# Side-chain swaps in a minibinder against RsfS

The target is the ribosomal silencing factor RsfS from Piscirickettsiaceae.

Target sequence: MELNAAIELVTKTLDDGKARDIQVIDVTGLASFTDCMVVATGTSTTHVKALGGMVEQAFKDANDPCLGAESGPQPEWMLVDHGNIVIHVMTEQARAYYSLEKLWQVKDDAPKATVDSSNV

Starting binder sequence: SNPYLQLMAFVSGFFRFARENGIKRISEKDVERGLAKAIELIDFSDRALGVIKRALERVLEKAKKEQGEEPKLSFMSLAPAFAADASKELNN

Folding the sequences together gives this model.
């Protein structure tokens, strides 16, 4: 299915499933294996699993089944891979945690070591 | 770029690598191969890659302590940035 049609199918499916904060992200400048990621929030691990299943079923109903999906029994993060589009469904806790800027600061990389004496 | 976006790209790329290679239970060697493949396909910042590598080392160390020297991991165990953070698990 054409990429824009897949984005529309996914976003409608997630909206119908009552997902929150649906974001469509162009990743062609970041990754060479896919073009787009869609991120959405589920209200519980059960809701995350249901939303991912709804996306899988929507692609199956369109005769264009996904390449695969990954979750656990109580997923805080579920992934559906459709090739040129990858769908990520997370709990609010997971999504908020990984959005925290502090998570990505490595304290050992803090510039405390040297007063740079390169006066020019 | 956004390190959170780079994490999502890593998870996406690793999962596809595992599926393409028929990997259902992930060995330490599979982690190494999957990370190397992700580095080929994703334009990581040094910071994001460093954080991801360190988190994978912690997941592997924990798995070895629990399972022995040849651990097998699930997808959720590999994504150290996934919602099952240590504080939540300690409260269980």
């Amino acid at each position: 299915m054409e990429l824009n049609a897949a984005i529309e199918l996914v976003t409608k499916t997630l909206d119908d499933g009552k997902a929150r904060d649906i974001q469509v992200i162009d990743v062609t400048g970041l990754a060479s294996f896919t073009d787009c990621m869609v991120v959405a929030t589920g209200t519980s691990t059960t809701h995350v699993k249901a939303l991912g299943g709804m996306v899988e079923q929507a692609f199956k109903d369109a005769n264009d089944p996904c390449l695969g999906a990954e979750s656990g029994p109580q997923p805080e993060w579920m992934l559906v891979d459709h090739g040129n589009i990858v769908i990520h469904v997370m709990t609010e806790q997971a999504r908020a945690y990984y959005s925290l800027e502090k998570l990505w600061q490595v304290k050992d990389d803090a510039p405390k070591a040297t007063v740079d004496s390169s006066n020019v | 770029s956004n390190p959170y976006l780079q994490l999502m790209a890593f998870v996406s790329g690793f999962f596809r690598f595992a599926r393409e290679n028929g990997i259902k239970r992930i060995s330490e060697k599979d982690v190494e191969r999957g990370l190397a493949k992700a580095i080929e396909l994703i334009d990581f910042s040094d910071r994001a890659l460093g954080v991801i590598k360190r988190a994978l080392e912690r997941v592997l160390e924990k798995a070895k302590k629990e399972q022995g020297e040849e651990p097998k991991l699930s997808f959720m165990s590999l994504a150290p940035a996934f919602a099952a953070d240590a504080s939540k698990e300690l409260n269980n």

All structures here are computational predictions, and every outcome is computed from the modelled interface rather than measured.

## The first helix and nearby positions

The first variant swaps binder Arg16 to Glu and Val51 to Ala, and it ranks far worse than the starting design, which serves as the template. On helix 1, Arg16 forms a salt bridge with target Asp81 and hydrogen-bonds to the backbone of target Phe33 and Gly83. Glutamate loses these interactions and puts a negative charge beside Asp81. Since position 51 makes no lasting target contact, the charge reversal is the likelier cause.

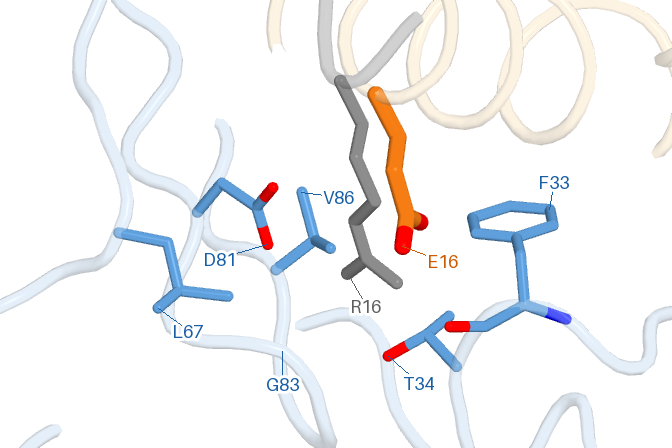
Binder Arg16 to Glu near target Phe33, Asp81 and Gly83, with the old side chain gray, the new one orange and target residues blue. Dashes in these pictures mark polar contacts in a single prediction; the text counts only contacts that most of the models share.

With binder Gln6 to Ile, Ser12 to His and Leu41 to Gln, the modelled interface deteriorates sharply. In the template, Gln6 touches target Leu30, Leu41 pairs its backbone with target Ser32, and Ser12 hydrogen-bonds to target His88 beside Phe33 and Val86. Histidine may crowd the serine's site, but the variant cannot be placed reliably and the swaps are not separated.

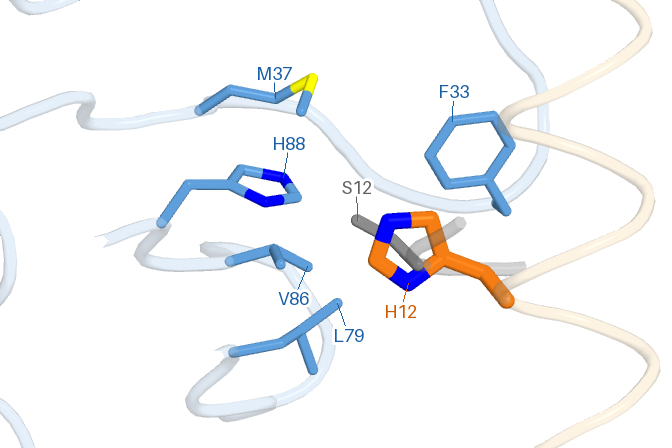
Binder Ser12 to His among target Phe33, Val86 and His88.

Swapping binder Phe75 to Asn and Ala79 to Arg, both on helix 4, puts the design far behind in the prediction. Phe75 rests against target Glu70 and Leu79, whereas Ala79 has no consistent partner. The variant's position is uncertain, and either the lost nonpolar ring or the added bulky charge could be responsible.

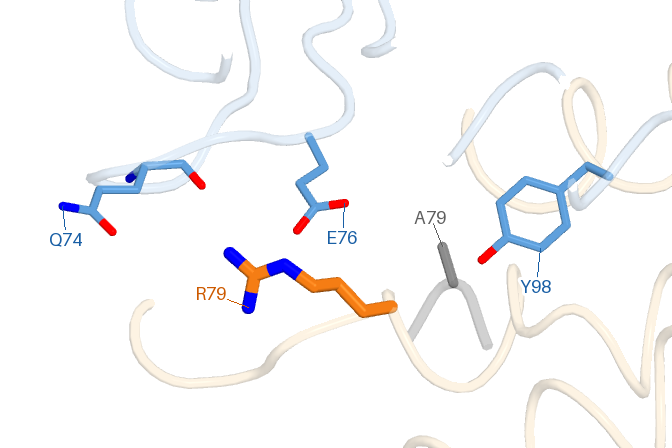
Binder Ala79 to Arg, laid onto the template's pose near target Gln74, Glu76 and Tyr98.

A variant combining binder Tyr4 to Gln, Ser12 to Asn and Arg19 to Trp underperforms heavily in silico, and no dependable complex emerges. Tyr4 only grazes target Ser99, but Arg19 lies along target Leu67 and Gly68 and forms a salt bridge with Asp81. Tryptophan cannot supply that charge, and asparagine may not reproduce the serine's hydrogen bond to target His88.

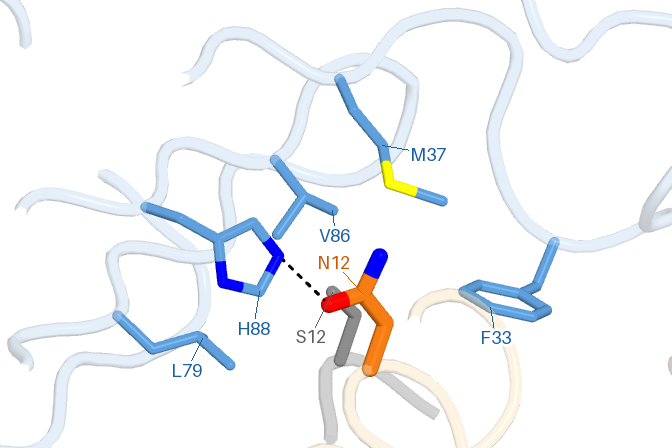
Binder Ser12 to Asn beside target Phe33, Val86 and His88.

## Along the first and fourth helices

Binder Ala83 to Glu, on its own, ranks far worse. This helix 4 alanine just reaches target Tyr98. The model cannot settle on a placement for the variant, but a plausible reading is that a carboxylate is costly to shield from water in this aromatic neighbourhood.

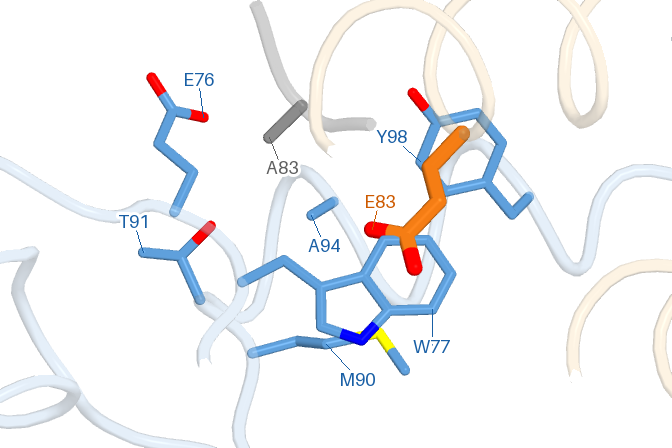
Binder Ala83 to Glu, overlaid on the template's pose near target Trp77, Met90 and Tyr98.

The modelled interface also deteriorates greatly with binder Gly13 to Lys. Gly13, on helix 1, brushes target Phe33 despite having no side chain. A long, charged lysine may leave too little room for that ring, although the predicted arrangement is too uncertain to show this.

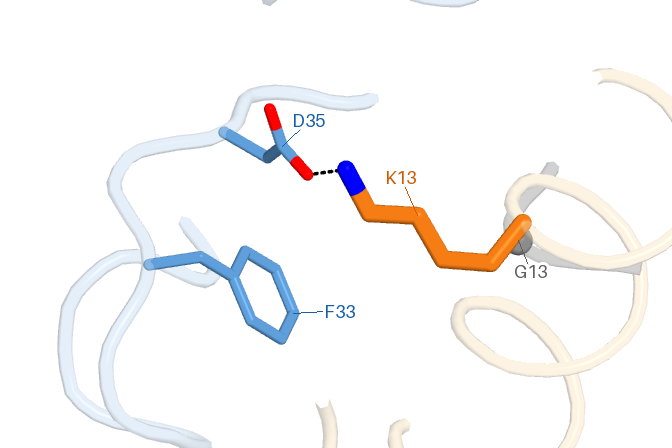
Binder Gly13 to Lys next to target Phe33 and Asp35.

Binder Phe82 to His comes out far behind, with no well-defined binding mode. Phe82 makes no steady contact with the target, so the contacts do not explain the result. One possibility is that its ring supports the binder's own fold, a role the more polar histidine would fill poorly.

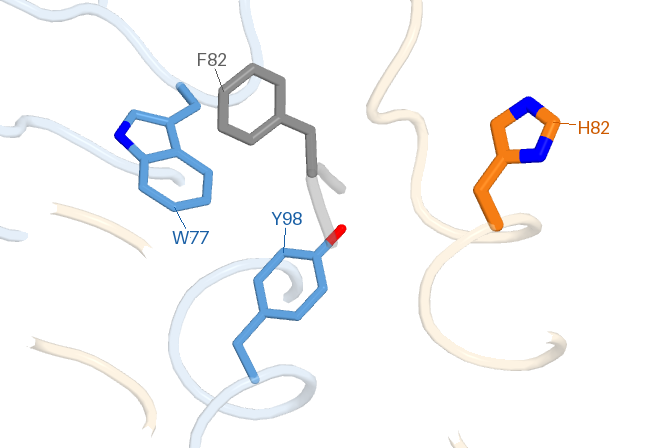
Binder Phe82 to His, superposed on the template's pose with target Trp77 and Tyr98.

Changing binder Arg16 to Pro ranks far worse and leaves the docking unresolved. Proline can neither pair with target Asp81 nor donate hydrogen bonds to the target backbone. It also lacks the amide hydrogen that a regular helix needs, so distortion of helix 1 may add to the loss.

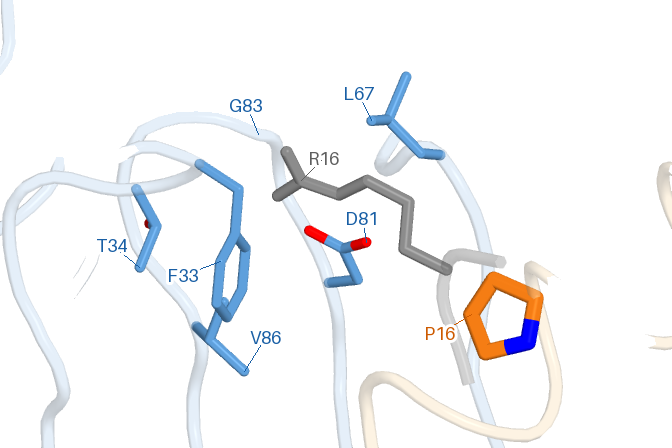
Binder Arg16 to Pro, laid onto the template's pose by target Phe33, Asp81 and Gly83.

Binder Arg16 to Met, Val51 to Thr and Ala81 to Val together underperform by a wide margin, again without a trustworthy placement. Of the original residues, only Arg16 steadily engages the target. Methionine is long and suits a helix, so the result suggests that arginine's charged, hydrogen-bonding tip matters, though the other swaps could affect the fold.

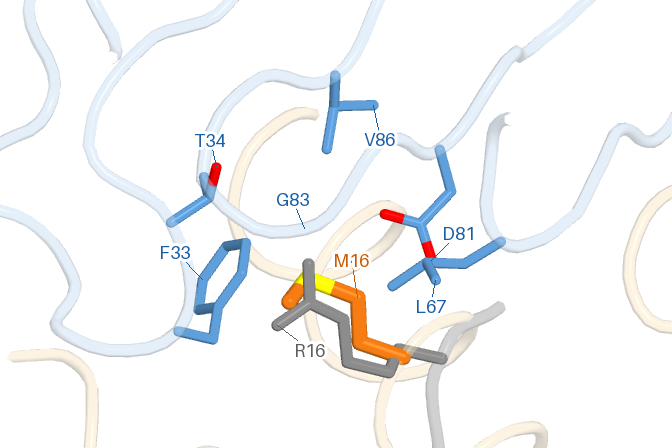
Binder Arg16 to Met near target Phe33, Asp81 and Gly83.

The design falls far behind in the prediction with binder Met8 to Val, Phe15 to Asp and Arg16 to Trp. In the template, Met8 reaches target Met37, Val39, Trp77, His88 and Met90, while Phe15 covers target Gly68 to Glu70, Leu79 and Asp81. The new contacts cannot be read reliably, but each swap has a plausible cost: valine is shorter, aspartate would face acidic residues, and tryptophan cannot form the salt bridge.

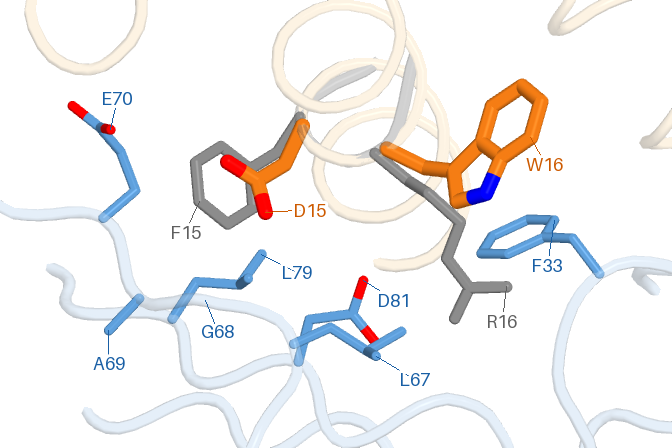
Binder Arg16 to Trp and Phe15 to Asp, overlaid on the template's pose near target Phe33, Glu70, Leu79 and Asp81.

With binder Ala83 to Met, the modelled interface improves, and this variant becomes the template. Where alanine only skimmed target Tyr98, methionine lies against both Trp77 and Tyr98. Binder Leu5, Met76 and Ala79 also gain contacts with target Leu103, Gly72 and Trp77, respectively. Given the result with glutamate, this aromatic patch appears to reward extra reach when the side chain is nonpolar.

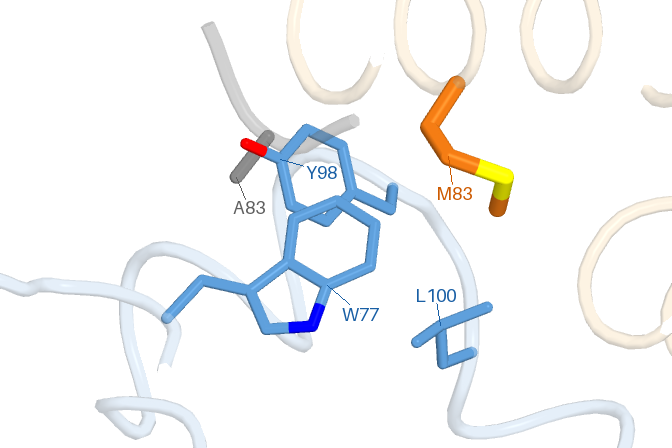
Binder Ala83 to Met by target Trp77, Tyr98 and Leu100, with the old binder laid onto the new pose.

## The first helix and the segment around positions 41 to 43

Binder Pro3 to Ser ranks about level with the template and is not kept. Neither residue has a steady target partner at the start of helix 1. Binder Ala9 loses its contact with target Leu30, at no evident cost.

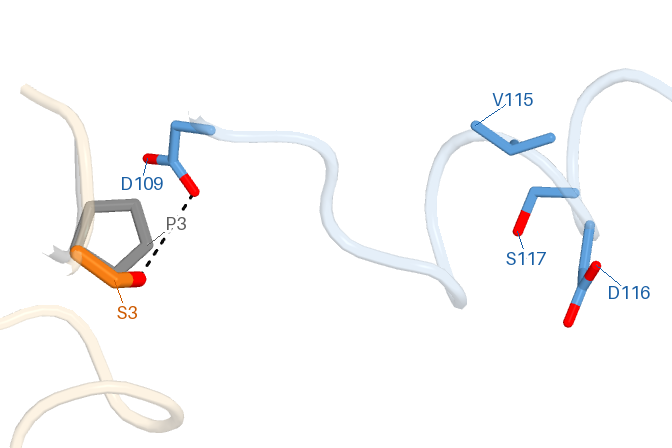
Binder Pro3 to Ser with target Asp109, Val115, Asp116 and Ser117.

The prediction is essentially unchanged by binder Met8 to Phe, Asp43 to Asn and Pro80 to Ser, so the template stays. Phe8 keeps methionine's contacts with target Met37, His88, Met90 and Leu100 and adds Trp77 and Leu103. Asn43 retains the backbone pairing with target Leu30 and adds a hydrogen bond to the Gly29 backbone. Ser80 trades proline's packing against target Trp77 and Tyr98 for a hydrogen bond to Tyr98, and binder Tyr4 loses target Leu103. These gains and losses may cancel.

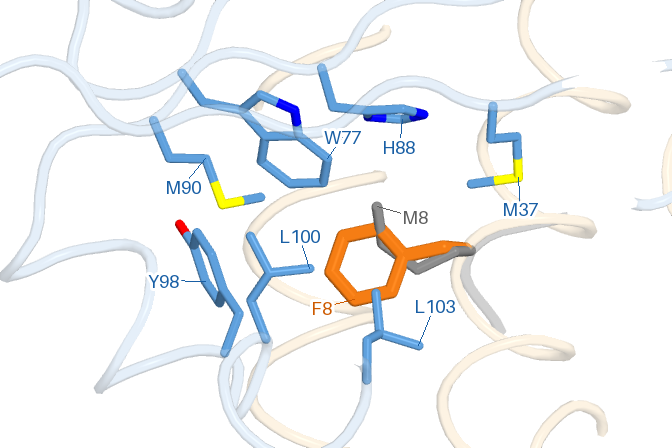
Binder Met8 to Phe among target Met37, Trp77, His88, Met90, Leu100 and Leu103.

Combining binder Ser12 to Arg, Phe15 to His and Asp43 to Tyr ranks far worse, and the binder's location becomes uncertain. Arginine may be too large for the site where serine meets target Phe33 and His88, consistent with the other enlargements there. The changes facing target Leu79 and Leu30, at binder positions 15 and 43, may also contribute.

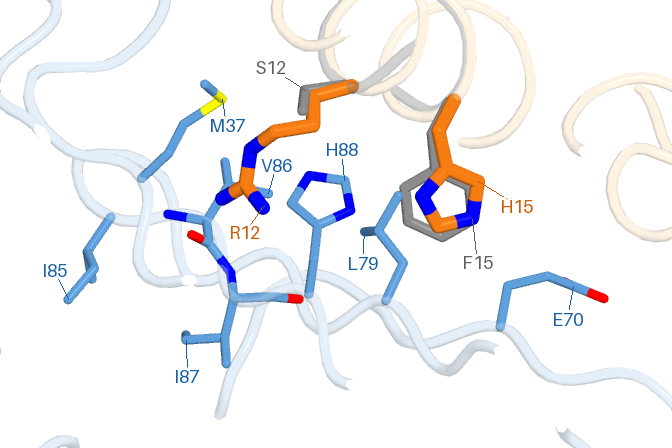
Binder Phe15 to His and Ser12 to Arg, laid onto the template's pose near target Glu70, Leu79, Val86 and His88.

Binder Met8 to Gln underperforms the template in silico. Glutamine still touches target Met37 and His88 and adds a hydrogen bond to His88, but it loses Met90 and Leu100. Elsewhere, binder Asn2 gains contacts with target Leu103 and Val106, while binder Tyr4 loses Leu103. In this largely hydrophobic pocket, a hydrogen bond apparently does not repay the lost packing.

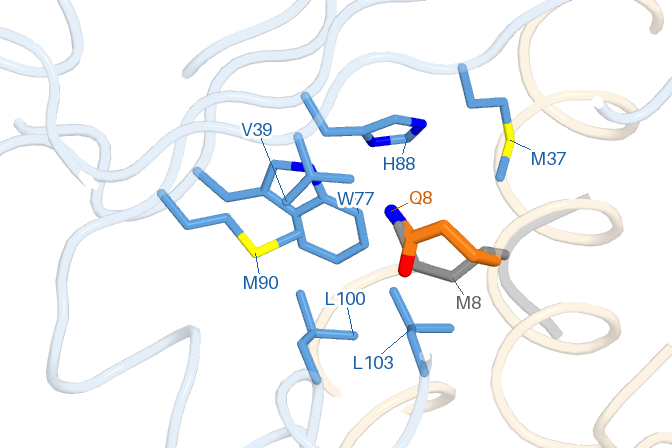
Binder Met8 to Gln beside target Met37, His88, Met90 and Leu100.

Binder Ala9 to Leu with Leu41 to Gln comes out ahead, and both swaps enter the template. Alanine touched target Leu30, whereas leucine reaches Val27, Ala31 and Met37. Binder Leu5, Gln6 and Ile42 also lose target Leu30, while binder Met8 gains target Trp77 and binder Pro3 gains target Asp109. Gln41 preserves the backbone hydrogen bonds to target Ser32 and the contact with Phe33. Fuller hydrophobic packing at position 9 is therefore the likelier source of the gain, although it is not tested alone.

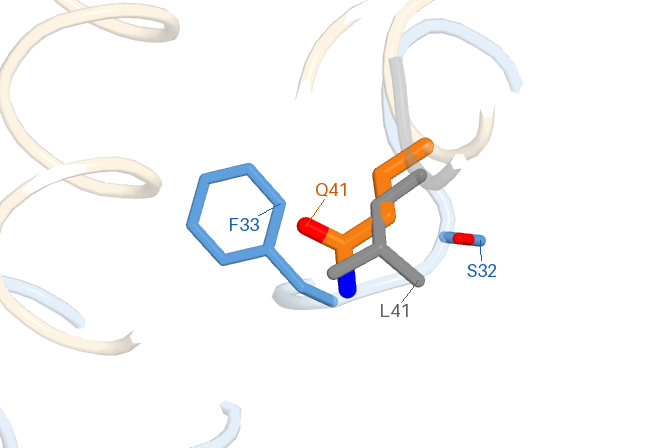
Binder Leu41 to Gln alongside target Ser32 and Phe33.

## The target strands around Glu70 and Leu79

The modelled interface deteriorates with binder Phe75 to Gln. The ring lay against target Glu70 and Leu79, and glutamine finds no stable partner. Binder Phe15 also loses target Gly68, Ala69 and Asp81. New contacts elsewhere, including a salt bridge from binder Arg19 to target Glu70, do not compensate, suggesting that Phe75 helps seat the binder on these strands.

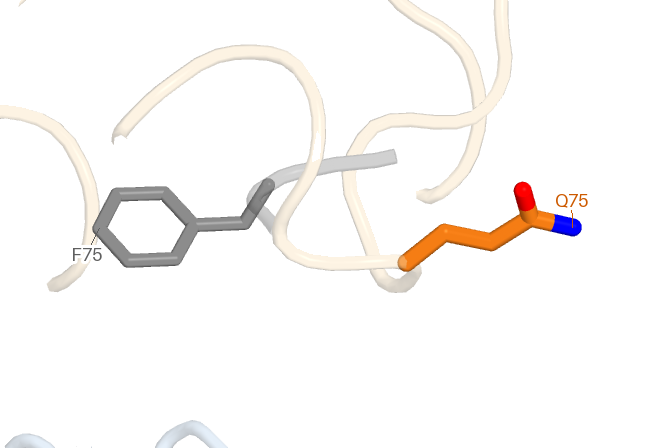
Binder Phe75 to Gln, with the old binder laid onto the new pose and no target residue close enough to draw.

A variant carrying binder Phe15 to Ala, Asp43 to Pro and Ser77 to Glu outperforms the template in silico and replaces it. Ala15 retains only target Leu79, Pro43 gives up the backbone hydrogen bond to target Leu30, and position 77 stays out of steady contact. Binder Arg19 shifts its hydrogen bond from the backbone of target Leu67 to that of Ala69. Binder Tyr4 and Leu9 gain target Ser99 and Leu30, respectively, while binder Arg47 loses a salt bridge with target Asp109. These contacts do not readily explain the gain; helix 1 may sit more easily with alanine, or proline may stiffen its loop.

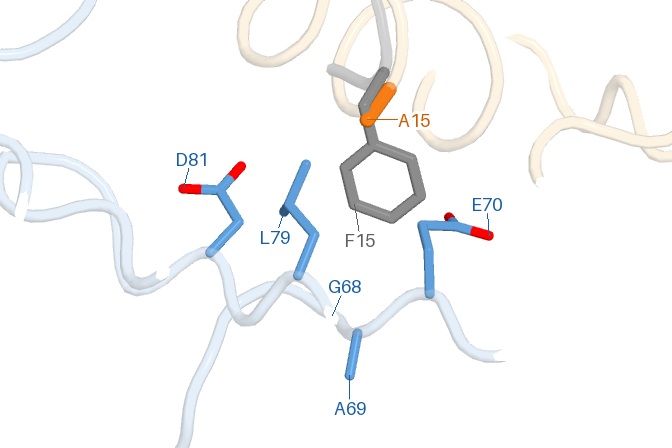
Binder Phe15 to Ala facing target Gly68, Ala69, Glu70, Leu79 and Asp81.

Swapping binder Ala15 to Pro, Phe75 to Leu and Lys88 to Leu ranks worse, and the template stands. Pro15 adds a contact with target Glu70 and binder Arg19 gains a salt bridge to target Asp81, but Leu75 no longer reaches target Leu79. Binder Leu5 loses target Ile25 and Met37, and binder Leu9 also loses Met37. Position 88 has no steady partner either way. Proline may disturb helix 1, though its effect cannot be separated from the loss of the ring at 75.

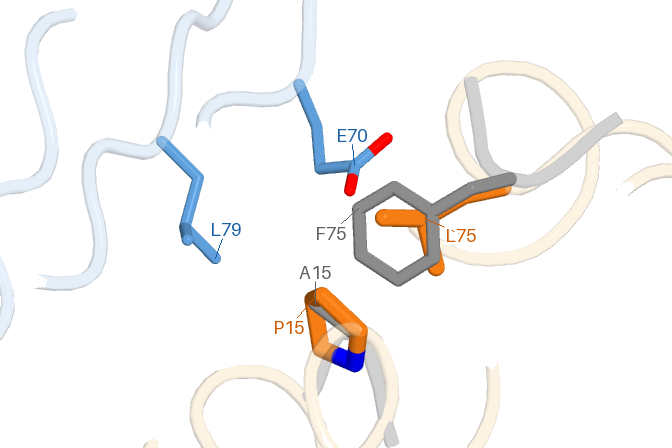
Binder Ala15 to Pro and Phe75 to Leu near target Glu70 and Leu79.

## The interface as a whole

The best design carries Ala9 to Leu, Phe15 to Ala, Leu41 to Gln, Asp43 to Pro, Ser77 to Glu and Ala83 to Met. It ranks far better than the start, and its interface is predicted with confidence.

Final binder sequence: SNPYLQLMLFVSGFARFARENGIKRISEKDVERGLAKAIEQIPFSDRALGVIKRALERVLEKAKKEQGEEPKLSFMELAPAFMADASKELNN

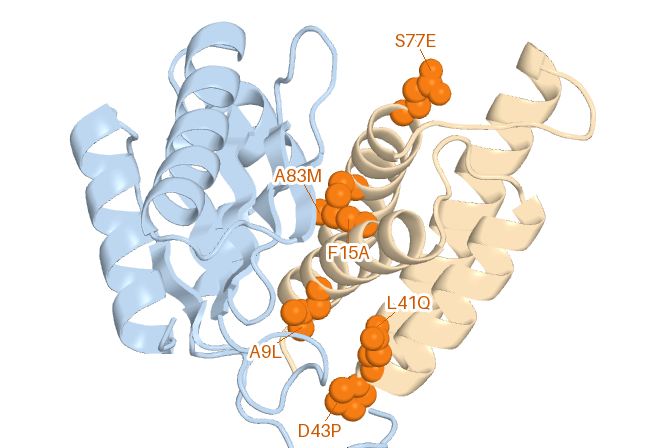
The whole final complex, with the target pale blue, the binder pale orange and side chains that differ from the start as orange spheres.

The predictions favor a first helix that presents sizeable nonpolar side chains at positions 5, 8 and 9 to the target surface around Val27, Met37, Met90 and Leu103. Methionine suits position 8, and phenylalanine is tolerated in combination. Further along, they favor Gly13 beside target Phe33, a small Ser12 that hydrogen-bonds to target His88, and Arg16 paired with target Asp81. Binder Arg19 supplies a further positive charge for target Glu70, and alanine suffices at position 15. The evidence for positions 9, 12, 15 and 19 comes only from combined swaps.

On helix 4, the predictions favor Phe75 against target Glu70 and Leu79, and Met83 against target Trp77 and Tyr98. Binder position 41 holds target Ser32 through its backbone with either leucine or glutamine. The swaps to avoid are those that put acidic residues at binder positions 16 or 83, bulk at 12 or 13, polar amides at 8 or 75, or proline in the middle of helix 1. The predictions also favor keeping binder Phe82, even though it has no steady contact with the target.